Interviewer: This site offers mostly small and medium nonpolar side chains on helices, bordered by polar and charged ones, so a binder has to fit a greasy patch and also suit its rim. The target is a DUF4224 domain-containing protein from Burkholderiales, possibly just one domain of it.

The target sequence: MTSLLLSSDELHALTGYRMAARQLKALHQAGFHRARKGPTGAVILERAHYEAICAGVQQAKRPKVIPPVLNERGGRI

The starting minibinder, 86 residues long: HNSSFSYRAARREFLRNLPRYIIVFRGMMNAGKYREALEMMREILKGDRRLYREFRRKVEEYRRKGISARELAEDILRMLEEHFSQ

In silico complex, binder last:
């Protein structure tokens, strides 16, 4: 099991920012409202919270309509 | 059906959520899950006709030119970030 909190490198890779204030603004704008500064000034984001939001994004966007879709072109990318 | 009114409301909601979609997409790319990220984004972009058309166009280009899933995902991310920042 990895860290319970996202690492500094993971936060930088997710937001594109290294500065904590900008990371936090981006995360809040994206709906990660549990993100906050810790006592060292670094952003704290729980991995479980991050994963829950990710799962919600995937689930909320599953089409309900008969899957038309996806003729030959709608297959796997 | 008032497509223009309904479209405007749906587009506004899509744009409100776009920052979240971008971060989730980046996270999957960082984990090396490029095909999964592209599959997720394909489903999400069905909610925005313009972006979906551009996405499909880039996928066709990928297939024709043999561009890797990683390179395609990077191109899609750039497209999304440009669209969000306008």
């Amino acid at each position: 099991m990895t860290s319970l909190l996202l690492s500094s490198d993971e936060l930088h890779a997710l937001t594109g920012y290294r500065m904590a204030a900008r990371q936090l603004k981006a995360l809040h704008q994206a709906g990660f409202h549990r993100a906050r500064k810790g006592p060292t000034g670094a952003v704290i984001l729980e991995r479980a919270h991050y994963e829950a939001i990710c799962a919600g994004v995937q689930q909320a966007k599953r089409p309900k309509v008969i899957p038309p879709v996806l003729n030959e072109r709608g297959g796997r990318i | 059906h008032n497509s223009s009114f309904s479209y405007r409301a749906a587009r506004r909601e899509f744009l409100r959520n776009l920052p979240r979609y971008i971060i989730v997409f980046r996270g999957m790319m960082n984990a090396g899950k490029y095909r999964e990220a592209l599959e997720m984004m394909r489903e999400i972009l069905k909610g925005d006709r313009r972006l979906y058309r551009e996405f499909r166009r880039k996928v066709e280009e990928y297939r024709r030119k043999g561009i890797s899933a990683r390179e395609l995902a990077e191109d899609i991310l750039r497209m999304l970030e440009e669209h969000f920042s306008q």

How do they meet?

Designer: Every structure and binding change here is computed, with nothing measured at the bench. The binder's first helix does most of the touching. Its I23 rests on target L14, A30 and F32, while P19, R20, Y21 and V24 cover target Q29, A30, I53, C54 and V57. Each round makes substitutions in the baseline, the best binder so far.

Interviewer: Is it true that R26N/K46A/Y62K would leave binding unaffected?

Designer: No, predicted binding drops sharply, and no reliable pose emerges. Of the three original residues, only R26 has a steady contact, a hydrogen bond to the backbone of target A13. Asparagine may be too short to keep it, though the other substitutions could contribute.

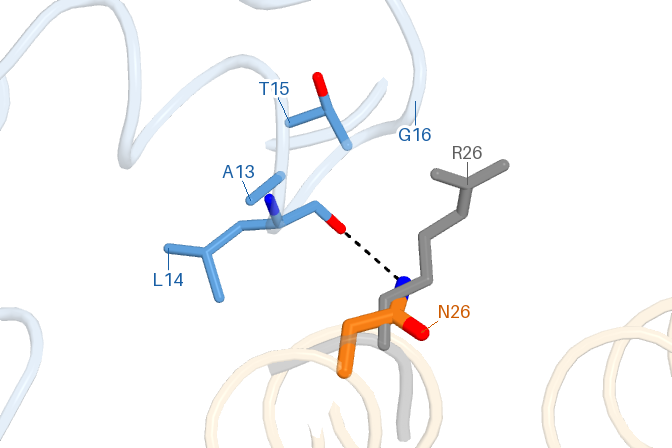
R26N near target A13, L14 and T15, with the old side chain gray, the new one orange and target residues blue. In every panel, a dashed line is a polar contact in that particular model; the text counts only contacts that most of the models share.

Interviewer: Might you tell me whether R20N/V24Y/E43Q makes a weaker binder?

Designer: Yes, a far weaker one in the prediction, with no settled placement. R20 normally hydrogen-bonds to the backbone of target A30, V24 fits against target C54 and V57, and E43 grazes target K61 and P63. Lost reach at 20 and crowding at 24 are both plausible causes.

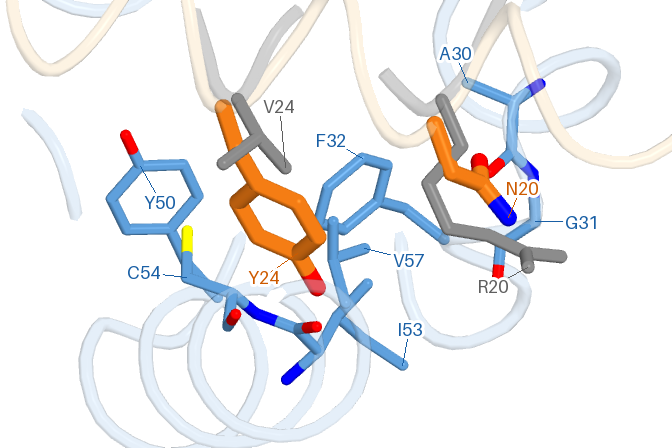
R20N/V24Y with target A30, I53, C54 and V57.

Interviewer: Is complex formation favoured or disfavoured by I23Y/R42W?

Designer: Strongly disfavoured, as modelled, and the pose becomes uncertain. I23 sits among target L14, A30 and F32, where a larger ring with a hydroxyl may fit poorly. R42 only brushes target I77, but I can't rule out an effect from the tryptophan.

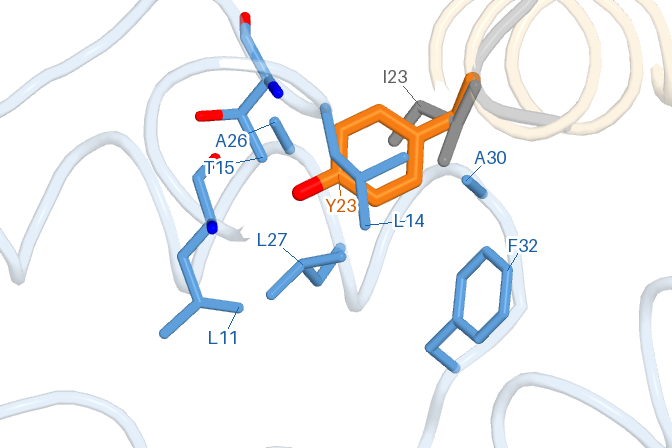
I23Y with target L14, L27, A30 and F32.

Interviewer: Is Y21N/I23L/R26L worth synthesizing if I want tighter binding?

Designer: No, it is expected to bind far worse, and it finds no dependable pose. Three contacts are disturbed together: the Y21 ring on target V57, I23 in its nonpolar patch, and the R26 hydrogen bond to target A13, which a leucine side chain cannot make.

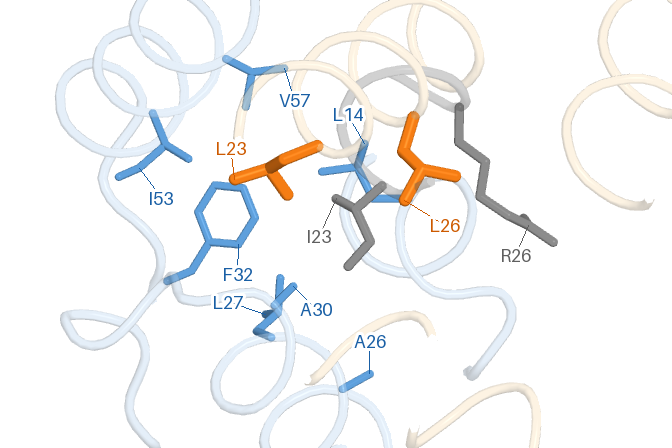
I23L/R26L with target L14, A26, A30 and F32.

Interviewer: Will the target be bound less tightly after K46R/G66V?

Designer: No, more tightly, by prediction, so this becomes the baseline. Neither position 46 in the second helix nor position 66 in a loop steadily touches the target, before or after. The binder shifts and its V59 meets target I77, but the contacts don't reveal which substitution helps, or how.

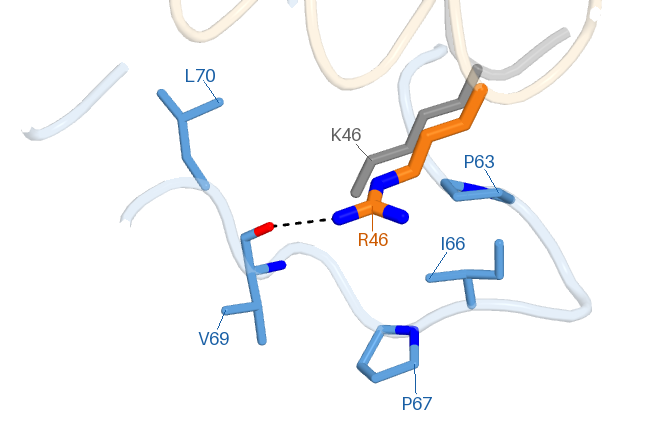
K46R with target P63, I66, P67, V69 and L70.

Interviewer: Is it true that E43D/I44L would leave binding as it is?

Designer: No, computed binding drops. E43 skims target L70, whereas D43 lies against target K61, and L44 loses the light touch that I44 has on target V57. As the pose moves, I23 gains target L27 but M40 leaves target Q58. The exchange seems unfavourable overall.

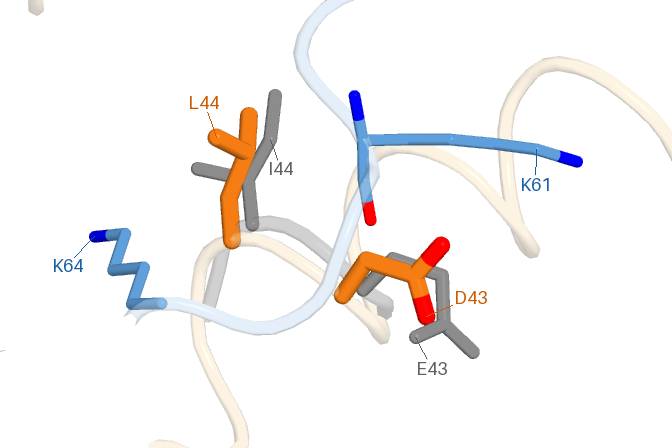
E43D/I44L with target K61 and K64.

Interviewer: I wonder whether R46M makes this a weaker binder.

Designer: Not weaker, just about equivalent in the prediction, and the baseline keeps R46. Neither side chain holds a steady target contact. That suggests the positive charge at 46 is dispensable here, at least when a long neutral side chain replaces it.

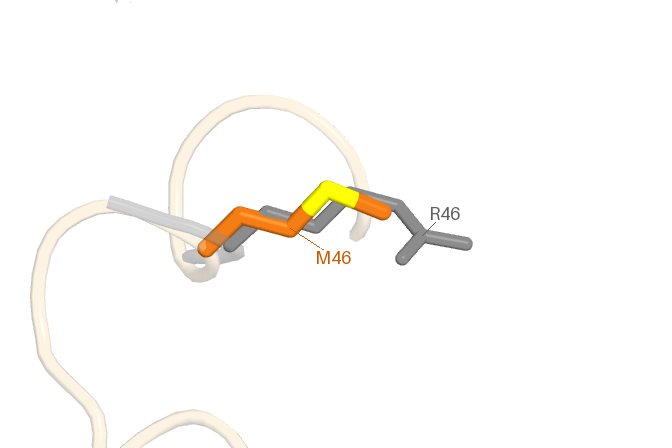
R46M, with no target residue close enough to be drawn.

Interviewer: Does I44L alone favour or disfavour the complex?

Designer: It heavily disfavours the modelled complex. The faint contact with target V57 goes, the binder moves, and its L38 and V59 both leave target I77. Moving a branch along the side chain may alter how this helix seats. Since E43D/I44L suffers less, D43 seems to cushion the loss.

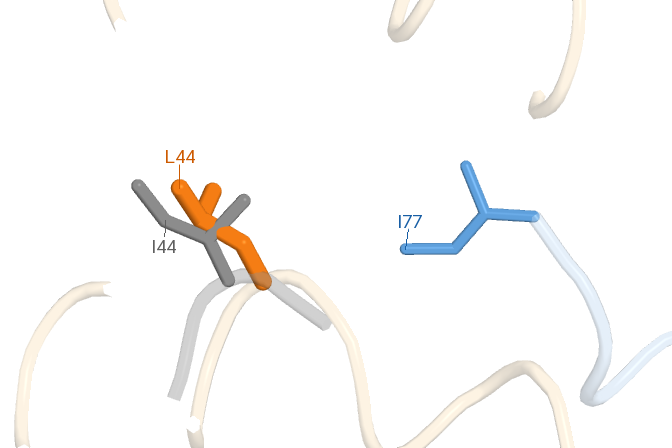
I44L with target I77.

Interviewer: Would R20Q/L38D/F55G be worth making for tighter binding?

Designer: No, predicted binding is much worse, with no clear docking arrangement. R20 lies along target A30, I53 and V57, while L38 and F55 both touch target I77. Glutamine shortens the first, aspartate puts charge at a nonpolar contact, and glycine removes a ring and can loosen a helix. Any of these might be responsible.

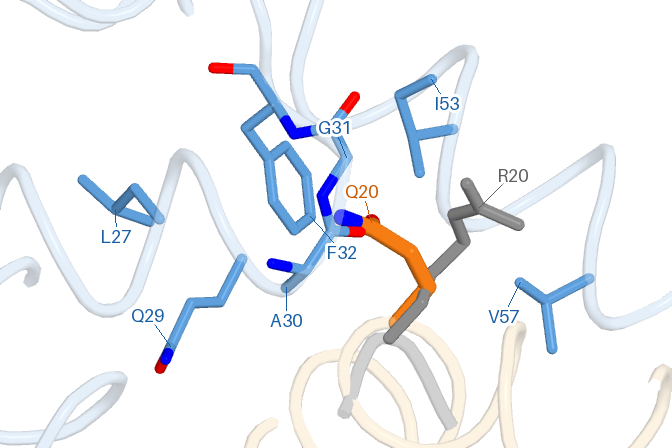
R20Q with target A30, I53 and V57.

Interviewer: Will the target be held less tightly after R42T?

Designer: Yes, less tightly, as computed. In this baseline R42 leans on target L70, and threonine makes no lasting contact, probably for lack of reach. The binder shifts, bringing I23 to target L27, but M40 parts from target Q58, and L38 and V59 from target I77.

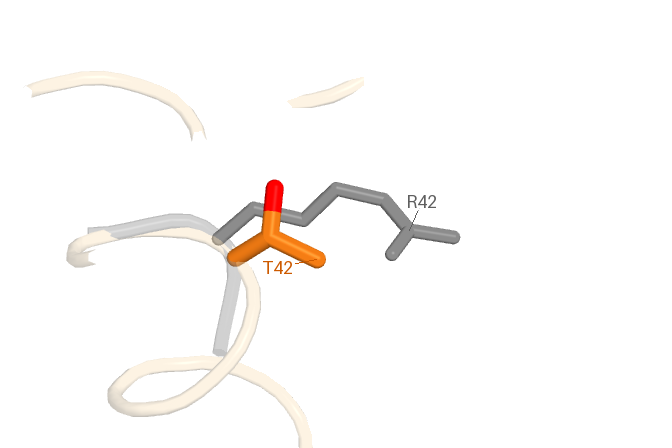
R42T, with no target residue near enough to show.

Interviewer: Would V24N/R26E/E39R leave binding unaffected?

Designer: No, predicted binding falls steeply, and the binder can't be placed with confidence. V24 covers target C54 and V57, a poor setting for a polar amide. R26 now hydrogen-bonds to the backbone of target L14, and glutamate cannot replace it as a donor. E39, against target L70, also reverses charge, so the cause may be shared.

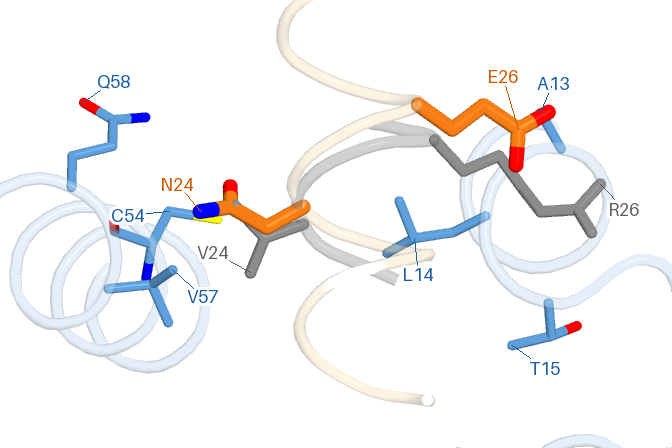
V24N/R26E with target A13, L14, C54 and V57.

Interviewer: Could you tell me whether Y21F/R46E/L72Y weakens the binder?

Designer: Yes, it is modelled as far weaker. The pose shifts, yet F21 keeps the tyrosine's contact with target V57, position 46 still has no steady partner, and position 72 loses only a glancing touch on target I77. These contacts don't explain so large a drop.

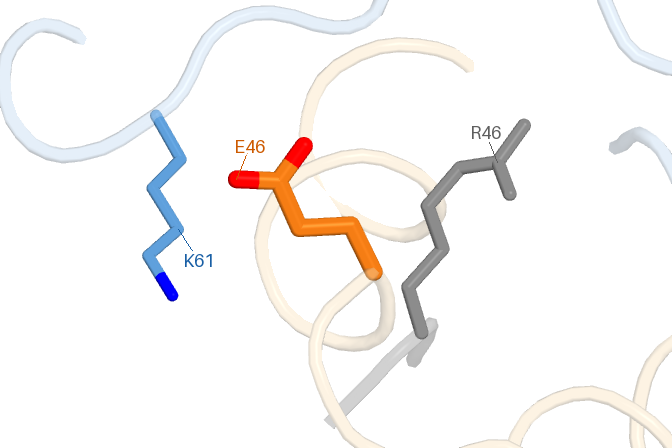
R46E with target K61.

Interviewer: Is complex formation favoured or disfavoured by I23V/Y62N/L72K?

Designer: Greatly disfavoured in the prediction, which yields no trustworthy pose. Valine may underfill the space I23 occupies among target L14, A30 and F32. But binder Y62 rests on target I77 and L72 grazes it, so making those two more polar could also matter.

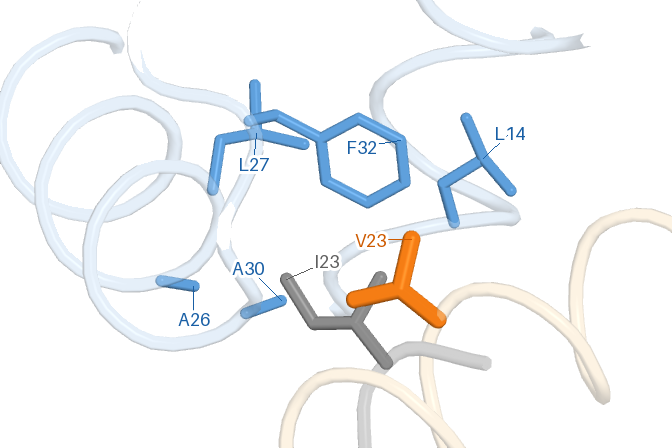
I23V with target L14, L27, A30 and F32.

Interviewer: Is I44L/G47R/F84E worth synthesizing for a tighter grip?

Designer: Yes, likely so: predicted binding improves, and it becomes the baseline. G47 has no steady contact, whereas R47 hydrogen-bonds to the backbone of target A60, K61 and R62. A target helix ends there, and arginine suits the carbonyls typically exposed at such an end. L44 now lies against target K61, and E84 gives up the slight touch of F84 on target Q29.

The pose shifts too. I23 adds target L27, R26 loses its bond to target L14, and N30 trades its bond to target A13 for simple packing. R47 is a tempting explanation, but it isn't isolated. Since I44L alone does badly, its companions apparently either outweigh it or change its setting.

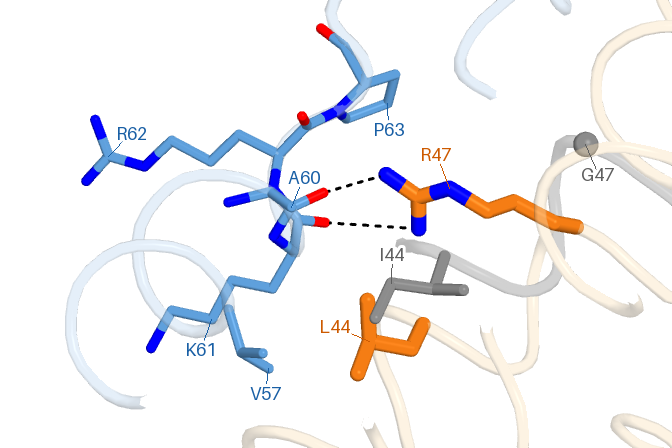
I44L/G47R with target V57, A60, K61 and R62.

Interviewer: Will the target be bound less tightly after I23L/M40Q/R63Q?

Designer: Yes, far less tightly by prediction, with the pose unresolved. I23 touches target L14, L27, A30 and F32, M40 touches target V57 and K61, and R63 has no steady partner. Every variant that replaces I23 fares badly, hinting that its exact shape matters, although each carries other substitutions.

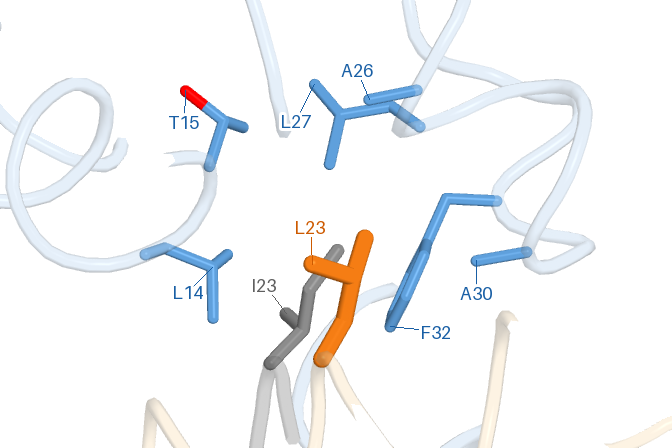
I23L with target L14, L27, A30 and F32.

Interviewer: Is it true that V66G would make no difference to binding?

Designer: No, computed binding rises, and the restored glycine joins the baseline. Neither residue has a steady target contact, though the pose moves. Glycine's backbone freedom may let the loop set the helices more comfortably. Valine arrived together with K46R, so that earlier gain never showed it to be useful itself.

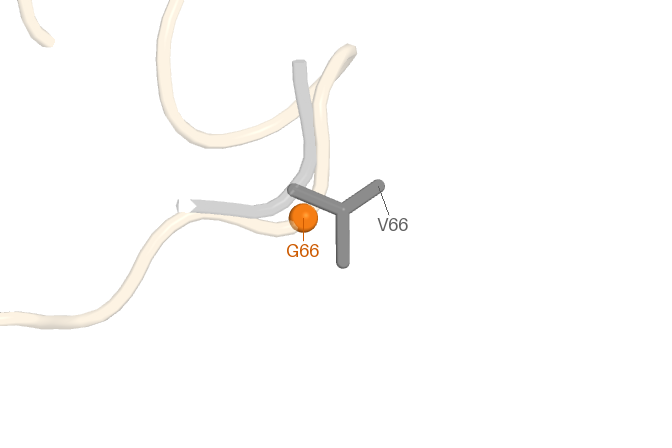
V66G, with no target residue within drawing distance.

Interviewer: I wonder whether R20N alone makes a weaker binder.

Designer: Yes, it is predicted to be far weaker, and no convincing pose remains. R20 hydrogen-bonds to the backbone of target A30 and lies against target A30, I53 and V57. Asparagine is probably too short to do both jobs, which fits the earlier variants carrying asparagine or glutamine here.

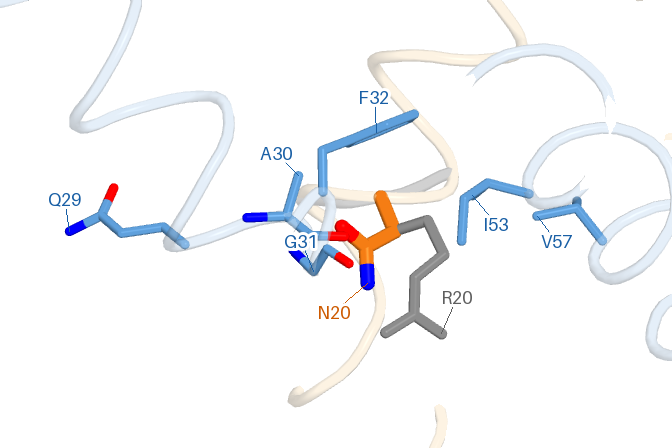
R20N with target A30, I53 and V57.

Interviewer: Which design comes out best overall?

Designer: The one carrying I44L/K46R/G47R/F84E, with glycine back at 66. It is predicted to bind far better than the start, through a confidently modelled interface.

Its sequence: HNSSFSYRAARREFLRNLPRYIIVFRGMMNAGKYREALEMMRELLRRDRRLYREFRRKVEEYRRKGISARELAEDILRMLEEHESQ

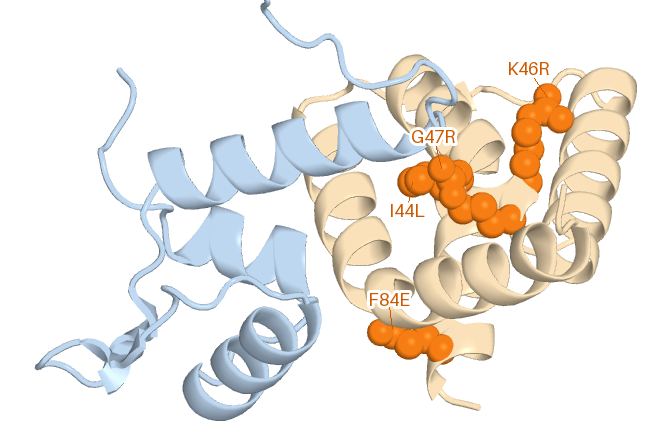
The whole final complex, with the target pale blue, the binder pale orange and side chains that differ from the start as orange spheres.

Interviewer: So what does this target want from a binder?

Designer: The predictions favour a first helix with a closely fitted nonpolar face: P19 on target A30, I23 among target L14, L27, A30 and F32, V24 on target C54 and V57, and the Y21 ring on target V57. Around that face they favour long hydrogen-bond donors that reach the target's backbone. In the final design these are R20 to target A30, R26 to target A13 and R47 to target A60, with the cleanest evidence for R20. N30 adds packing at target A13, while M40, E43 and L44 gather around target K61.

They also favour glycine in the loop at 66 and a long side chain at 42, and they tolerate methionine at 46. They disfavour shortening R20 or R42, and introducing L44 on its own. Less certainly, because those substitutions come in groups, they argue against reshaping I23, putting bulk or polarity at 24, or giving up arginine at 26.